# Shaping a nanobody against a cyanobacterial HPt domain

The target, an HPt domain-containing protein from Cyanophyceae, offered a mostly helical site where leucines and aromatic rings lay beside glutamates, a glutamine and a serine. The chemical problem was to cover the nonpolar side chains without stripping water from their polar neighbours and leaving them unpartnered.

Target sequence: MSQDQEWLVRLQFLEEAQEYLSTMESELLGLSSKGVTQEGYNSILRAAHSIKGGSALMGFAELSQVAHRLEDFFKVLRAGSSS

Starting nanobody (VHH) sequence: QVQLVESGGGLVQAGGSLRLSCAASGFTISDKVMYWYRQAPGKEREWVAAILTLLGIAEYADSVKGRFTISRDNAKNTVYLQMNSLKPEDTAVYYCYVKDGGHYWGQGTQVTVSA

This is the structural model for those sequences.
């Protein structure tokens, strides 16, 4: 893969990561009004896990660390919301 | 309608600094990835930096890492590029870019770095 094509893949990944982050924000807004379902938490955690792994692979260390912390945060929220 | 307006370009000596601004209108930057690209004479447009504005997460091309800093002010709907330790090879037209249902480019601002 040429260096230009490698950068295009990395930049497309950044767009995907931002969309996942926006989805997480929307789920958090749902907590203030109705609460997030277990399926909602699972969706957020899959997104955070994907951002963490993809960012690490592509050399986006800051994004990977943020995604890791978000994953940990939502695991705590999910555990606290389950019966 | 989406508009991006760059400013802050100019002529500067090697080793100097410039700060570029990209004022956005027609959308809110706070949940977007905002980009800086540049195009030197006779070359293809190349990516310089990106910021995931929601959390302020910045990423850079290797050629500018450690010298350039991308930032945003969500309240002013503006993205910045602080360029330090400028080299003649940084000479280019610098473009702000966003993907928001389409591809939107500013008109660009010229940066010229003299030896």
């Amino acid at each position: 893969m040429s260096q230009d094509q490698e950068w295009l893949v990395r930049l497309q990944f950044l767009e995907e990561a931002q969309e996942y982050l926006s989805t997480m924000e929307s789920e958090l807004l749902g907590l203030s009004s109705k609460g997030v379902t277990q399926e909602g938490y699972n969706s957020i955690l899959r997104a955070a896990h994907s951002i963490k792994g993809g960012s690490a692979l592509m050399g986006f260390a800051e994004l990977s660390q943020v995604a890791h912390r978000l994953e940990d945060f939502f695991k705590v929220l999910r555990a606290g919301s389950s019966s | 309608q989406v508009q991006l307006v760059e400013s802050g370009g100019g002529l500067v000596q090697a080793g100097g600094s410039l700060r570029l601004s990209c004022a956005a209108s027609g959308f809110t930057i706070s949940d977007k990835v905002m980009y800086w690209y540049r195009q030197a004479p006779g070359k293809e447009r190349e990516w310089v930096a990106a910021i995931l504005t929601l959390l302020g997460i910045a990423e850079y091309a290797d050629s500018v890492k450690g010298r350039f800093t991308i930032s945003r002010d969500n309240a002013k709907n503006t993205v910045y590029l602080q360029m330090n330790s400028l080299k003649p090879e940084d000479t280019a037209v610098y473009y702000c870019y966003v993907k928001d249902g389409g591809h939107y480019w500013g008109q660009g601002t010229q940066v010229t770095v003299s030896a």

All structures and binding changes described here were computed, and none was checked by measurement. Residues are numbered sequentially along each chain, not by an antibody scheme.

In the starting model, the binder's CDR2 loop lay against target residues including Leu14, Leu21, Phe60 and Leu63. CDR1 met target Leu11, Leu14, Glu15 and Gln18, and framework Trp47 rested on target Trp7 and Leu11. Each mutant was made from the template, meaning the best design up to that point.

Mutant 1. L54T/D100Q improved predicted binding and became the template. In CDR2, Leu54 had leaned on target Leu21, whereas Thr54 hydrogen-bonded to target Gln18 and Ser22 and lay against Glu25. Binder Tyr37 also gained packing and a hydrogen bond with target Trp7. Position 100 in CDR3 made no lasting contact in either form, so the new hydroxyl was the likelier cause, although the substitutions were not separated.

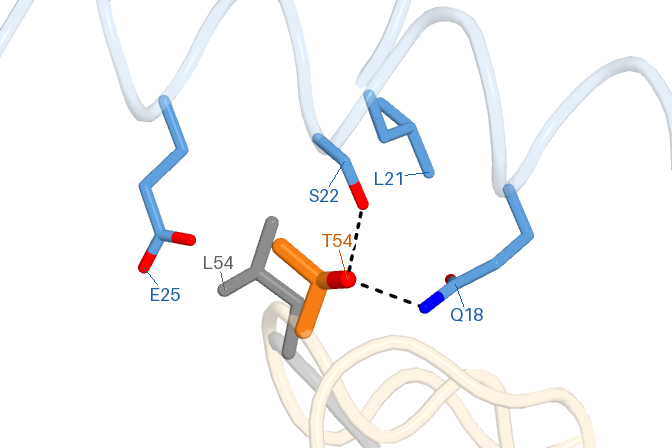
L54T beside target Gln18, Leu21, Ser22 and Glu25, with the old side chain gray, the new one orange and target residues blue. Each close-up shows one of several predicted models, with close polar atoms joined by dashes; the discussion ignores those that don't recur across predictions.

Mutant 2. V33S was predicted to weaken binding greatly. Val33 in CDR1 had fitted against target Leu14, Glu15 and Gln18, and with serine the binder could not be placed reliably. The smaller, polar side chain probably left that surface poorly covered.

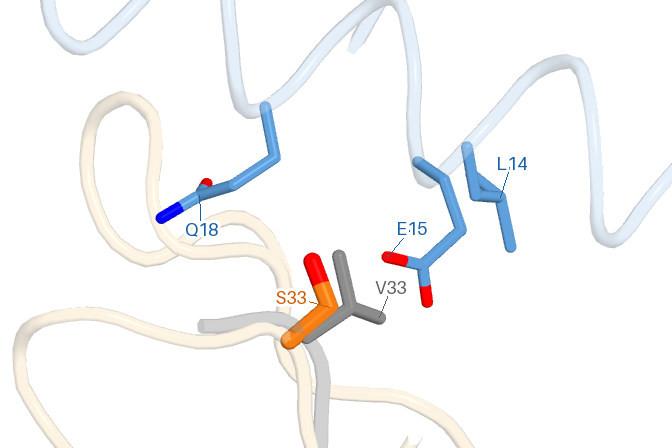
V33S laid onto the template's pose, with target Leu14, Glu15 and Gln18.

Mutant 3. With T54K/K99M, predicted binding was sharply reduced, and no dependable complex emerged. A long, flexible lysine may have been unable to reproduce the hydrogen bonds from Thr54 to target Gln18 and Ser22. Methionine also removed the charge of CDR3 Lys99, which had grazed target Glu15, so either substitution could have been responsible.

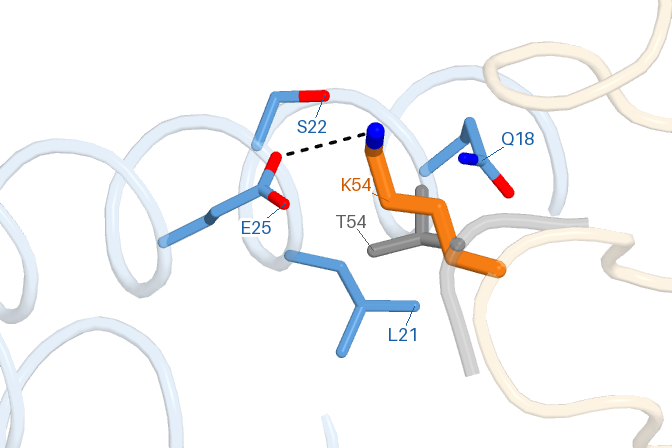
T54K with target Gln18, Leu21, Ser22 and Glu25.

Mutant 4. L52S was expected to give a much weaker binder. Leu52 in CDR2 had nestled among target Ala17, Gln18, Leu21 and Leu63, and the mutant had no well-defined position on the target. Serine presumably offered too little hydrocarbon to fill this largely nonpolar space.

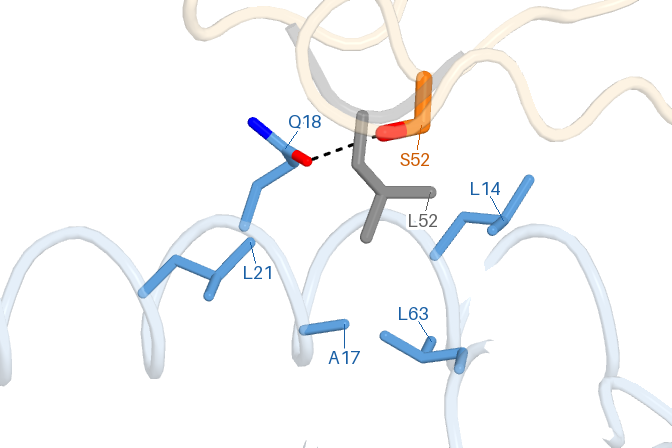
L52S among target Leu14, Ala17, Gln18, Leu21 and Leu63.

Mutant 5. D31Y/K99T was expected to hurt binding badly, and its placement was uncertain. Asp31 in CDR1 had bonded to target Gln18 through its backbone, which tyrosine could in principle also do, so that contact did not explain the result. The ring's bulk and the loss of binder Lys99 near target Glu15 were both possible causes.

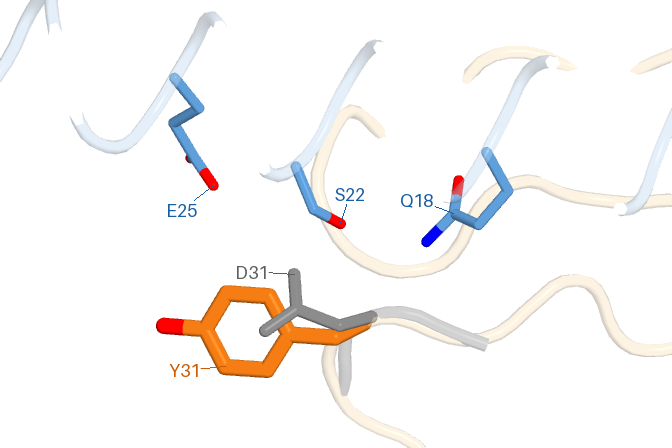
D31Y laid onto the template's pose, near target Gln18, Ser22 and Glu25.

Mutant 6. T54N/E59F reduced predicted binding, and the binder sat differently. Asn54 kept none of threonine's contacts. Glu59 in CDR2 had rested on target Phe60 and hydrogen-bonded to the backbone of Leu63, whereas Phe59 lay on target Trp7 and Leu11. Removing a like charge near target Glu62 apparently did not make up for the hydrogen bonds lost at both positions.

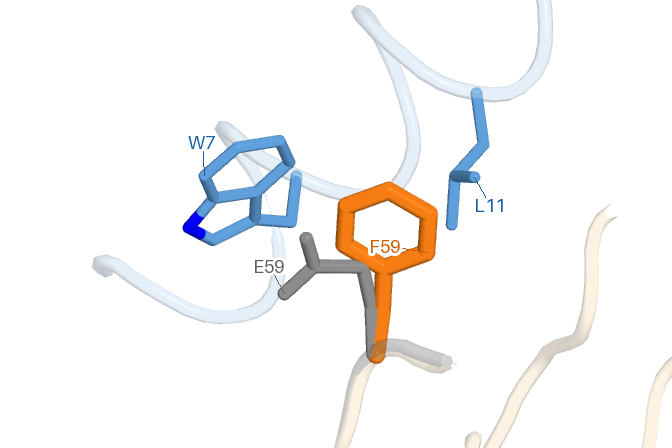
E59F with target Trp7 and Leu11, the old binder laid onto the new pose.

Mutant 7. V33I/T54I was predicted to bind far more weakly, and gave no trustworthy arrangement of the two chains. An extra carbon at binder position 33 may have crowded target Leu14, Glu15 and Gln18, while Ile54 lacked a hydroxyl for target Gln18 and Ser22. The two effects could not be separated.

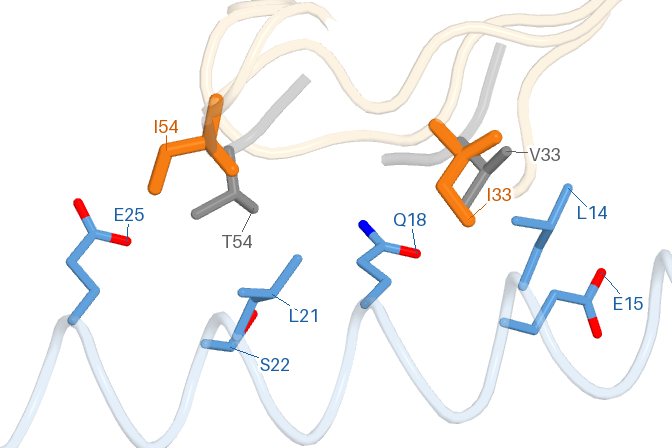
V33I/T54I with target Leu14, Glu15, Gln18, Leu21, Ser22 and Glu25.

Mutant 8. Predicted binding fell steeply with L52H/T54Y. Rings replaced both the leucine that met target Leu21 and Leu63 and the threonine that bonded to target Gln18 and Ser22. They may have been too bulky, but the modelled complex was too uncertain to show this.

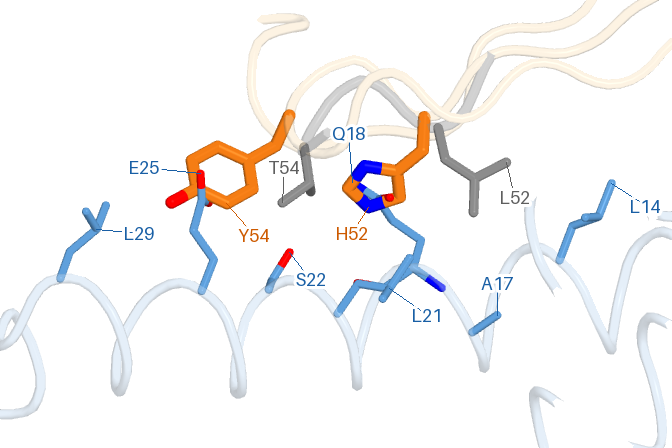
L52H/T54Y laid onto the template's pose, with target residues including Ala17, Gln18, Leu21 and Ser22.

Mutant 9. L55F was predicted to strengthen binding and was carried into the template. Leu55 in CDR2 had only brushed target Leu21, Val66 and Leu70, but Phe55 settled against Leu21 and Leu70. Binder Thr53 also gained a backbone hydrogen bond to target Gln18. The larger ring seemed to reach nonpolar surface that leucine had left loosely covered.

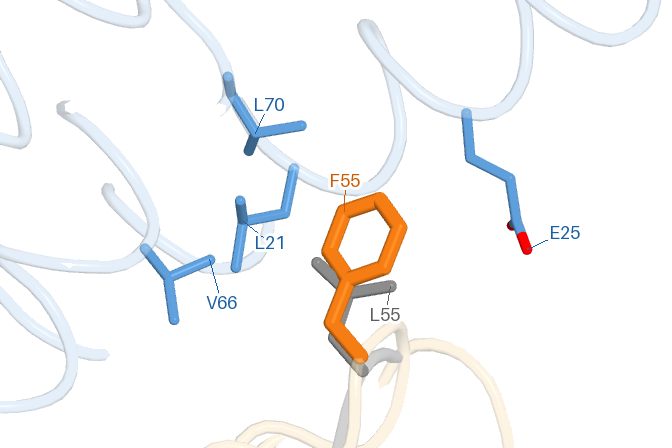
L55F with target Leu21, Glu25, Val66 and Leu70.

Mutant 10. A58S left predicted binding essentially unchanged and was not kept. Ala58 in CDR2 had scarcely reached target Glu62. Ser58 made a backbone hydrogen bond to it, but the bond from binder Thr53 to target Gln18 disappeared, perhaps cancelling the gain.

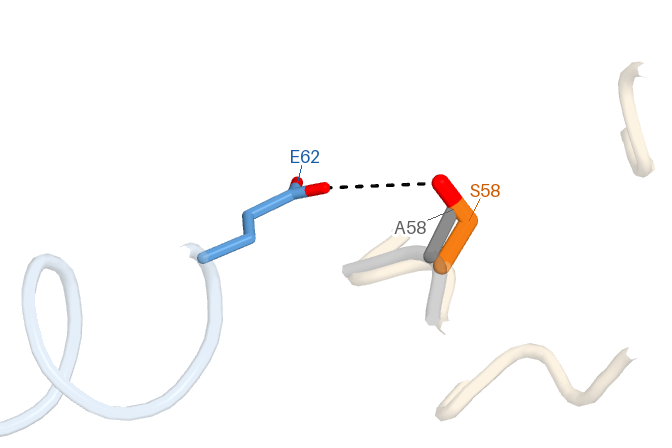
A58S beside target Glu62.

Mutant 11. Y35H/L52D was expected to be a far weaker binder, and found no convincing fit. Tyr35 in CDR1 had covered target Leu11 and hydrogen-bonded to Glu15, contacts that the shorter histidine might not reach. Asp52 brought a charge to the spot facing target Leu21 and Leu63, where shedding water would probably be costly.

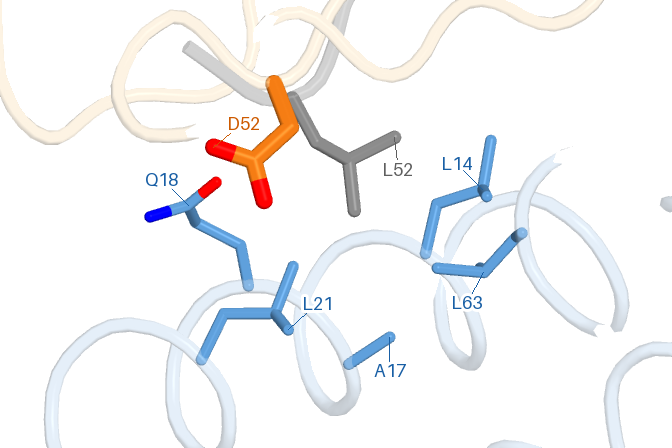
L52D laid onto the template's pose, among target Leu14, Ala17, Gln18, Leu21 and Leu63.

Mutant 12. I57W greatly reduced predicted binding. Ile57 in CDR2 had sat against target Glu62, Leu63 and Val66, and with tryptophan the binder's position became unreliable. The indole was probably too large for that space.

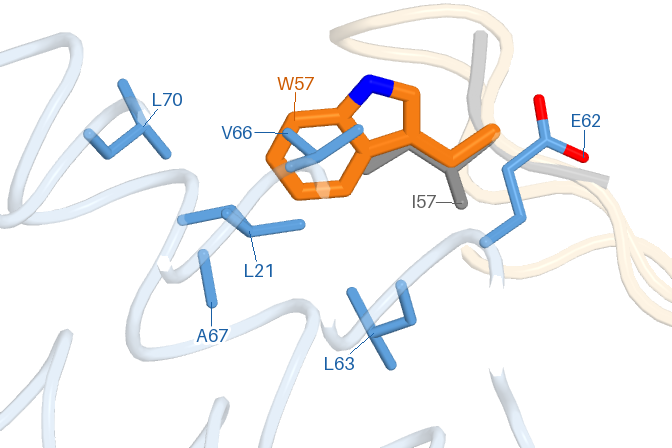
I57W laid onto the template's pose, with target residues including Glu62, Leu63 and Val66.

Mutant 13. I57L was expected to hurt binding, though less severely. Leu57 still met target Val66 but lost Glu62 and Leu63. Because leucine and isoleucine are isomers, this suggested that the position of the branch mattered as well as size.

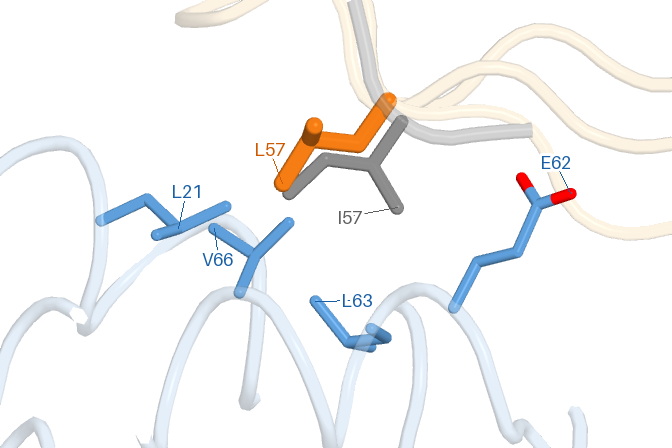
I57L with target Leu21, Glu62, Leu63 and Val66.

Mutant 14. L52Y was predicted to weaken binding severely, leaving no credible bound arrangement. The space bounded by target Ala17, Gln18, Leu21 and Leu63 apparently suited a large, flat ring no better than a small serine. Both results pointed to a need for a medium-sized aliphatic side chain.

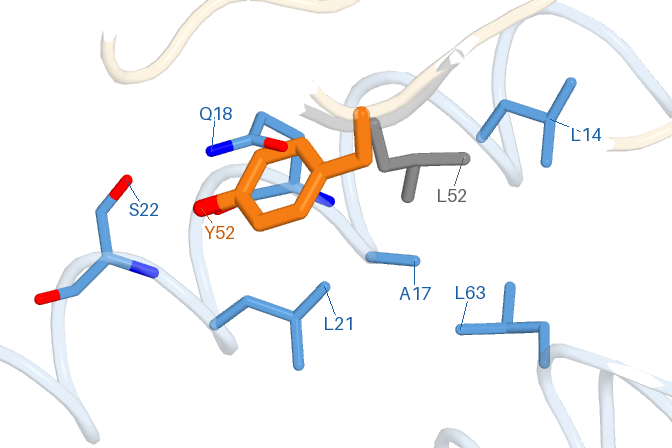
L52Y laid onto the template's pose, with target residues including Ala17, Gln18, Leu21 and Leu63.

Mutant 15. For D31G/T54F, predicted binding was much reduced, and the complex was poorly defined. Glycine removed a negative charge near target Glu25 but may have loosened CDR1. Phe54 added bulk and could not keep threonine's hydrogen bond to target Gln18. Any relief of repulsion was apparently outweighed.

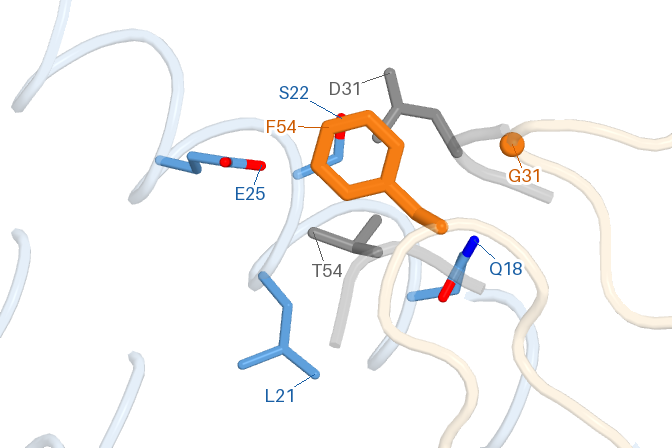
D31G/T54F with target Gln18, Leu21, Ser22 and Glu25.

Mutant 16. E59Y was expected to give a much weaker binder. Glu59 had lain on target Phe60 and hydrogen-bonded to the backbone of Glu62 and Leu63. Tyr59 instead met target Trp7 and Leu11 in an altered pose, as phenylalanine had in mutant 6. A carboxylate can accept bonds from several backbone amides at once, and this probably helped fix the binder's orientation.

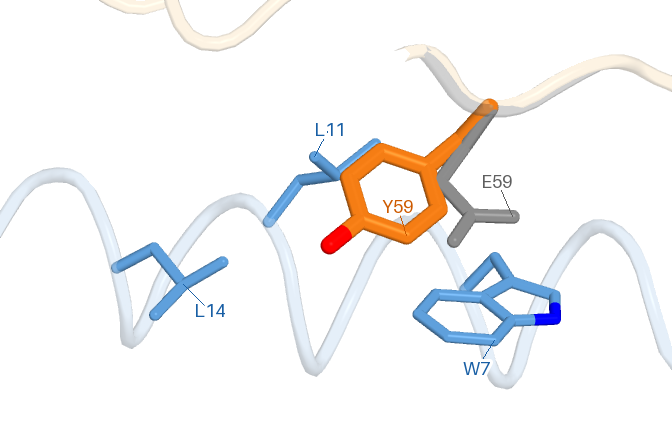
E59Y with target Trp7, Leu11 and Leu14, the old binder laid onto the new pose.

Mutant 17. A50L was expected to help binding and joined the template. Ala50 in CDR2 had only skimmed target Leu14, whereas Leu50 reached target Phe60. Binder Glu59 added contact with target Glu62 and a bond to the backbone of Ala61, and binder Lys99 formed a salt bridge with target Glu15. Binder Glu44 no longer lay near the like charge of target Asp4. These gains apparently outweighed two losses at target Glu15: packing by binder Val33 and the hydrogen bond from Tyr35.

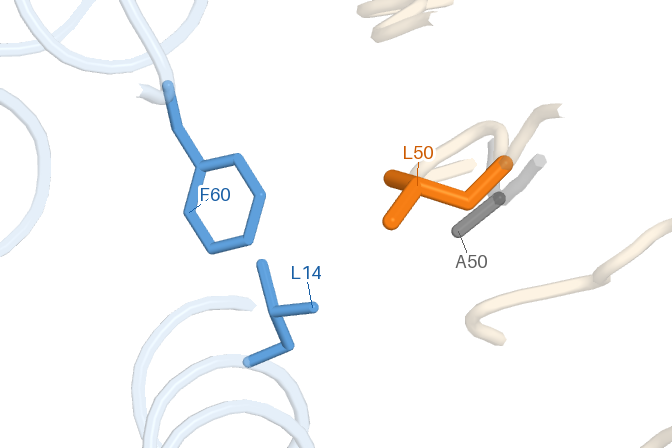
A50L with target Leu14 and Phe60.

Mutant 18. Predicted binding was about the same with S30R, so the template stood. Neither serine nor arginine at this CDR1 position engaged the target steadily, which probably explained the indifference, although neighbouring Asp31 gained contact with target Ser22.

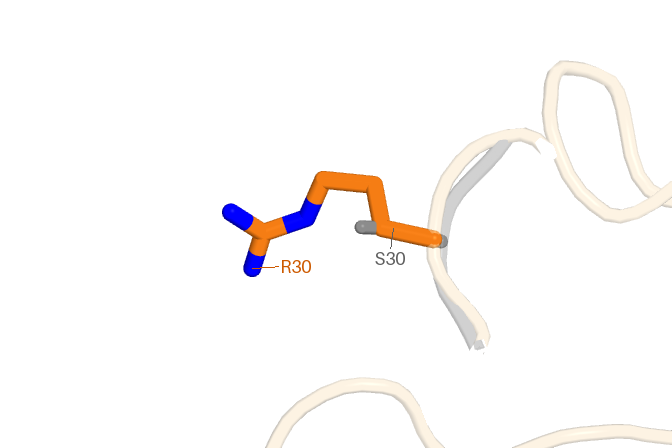
S30R, with no target residue close enough to be drawn.

Mutant 19. T54I/F55L was predicted to weaken binding greatly. Ile54 touched target Gln18, Leu21, Ser22 and Glu25 but made neither of threonine's hydrogen bonds. Leu55 kept target Leu21 while losing the ring's contacts with Glu25, Leu28 and Leu70. New bonds from binder Lys32 and Thr53 to target Gln18, and contact between binder Tyr37 and target Trp7, did not compensate. Both substitutions plausibly contributed.

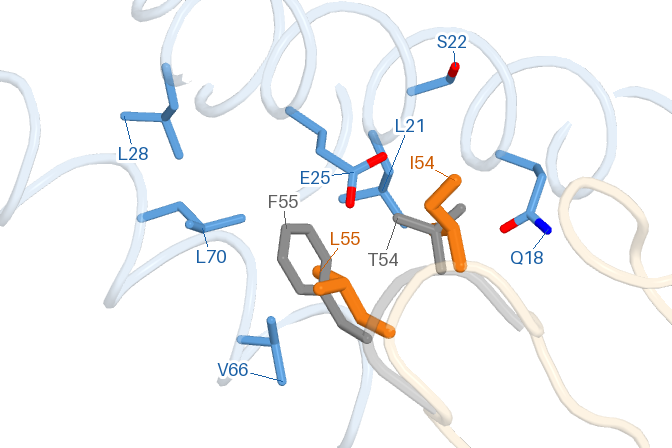
T54I/F55L with target Gln18, Leu21, Ser22, Glu25, Leu28, Val66 and Leu70.

The best design was mutant 17, which carried A50L/L54T/L55F/D100Q and was expected to be a far stronger binder than the starting nanobody, with a confidently modelled interface.

Final sequence: QVQLVESGGGLVQAGGSLRLSCAASGFTISDKVMYWYRQAPGKEREWVALILTTFGIAEYADSVKGRFTISRDNAKNTVYLQMNSLKPEDTAVYYCYVKQGGHYWGQGTQVTVSA

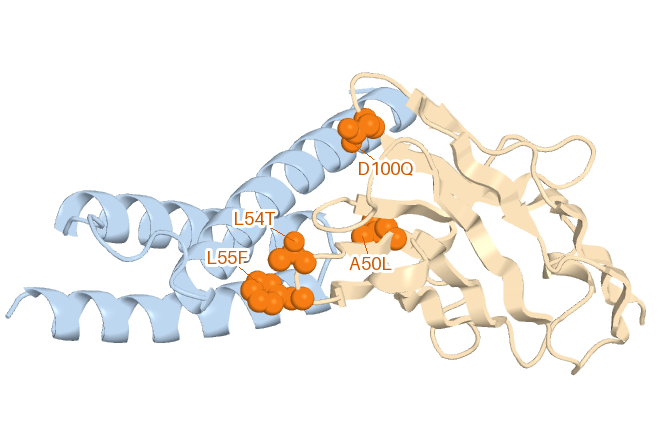
The final complex, with the target pale blue, the binder pale orange and side chains that differ from the start as orange spheres.

The predictions favored a binder whose CDR2 carried the interface with closely fitted nonpolar side chains: Leu50 on target Phe60, Leu52 among target Leu14, Leu21 and Leu63, Phe55 on target Leu21, Leu28 and Leu70, and Ile57 on target Leu63 and Val66. They also favored Glu59 as an acceptor for the target backbone from Ala61 to Leu63, and a small hydroxyl-bearing residue at binder position 54 for target Gln18 and Ser22, although that position was never changed alone. Binder Val33, Tyr35 and Trp47 added packing, and Lys99 paired with target Glu15. Extra nonpolar bulk was predicted to help at binder positions 50 and 55, where contact had been slight. The choices to avoid were small polar or aromatic residues at 52, serine at 33, a larger or differently branched side chain at 57, and a ring in place of the carboxylate at 59.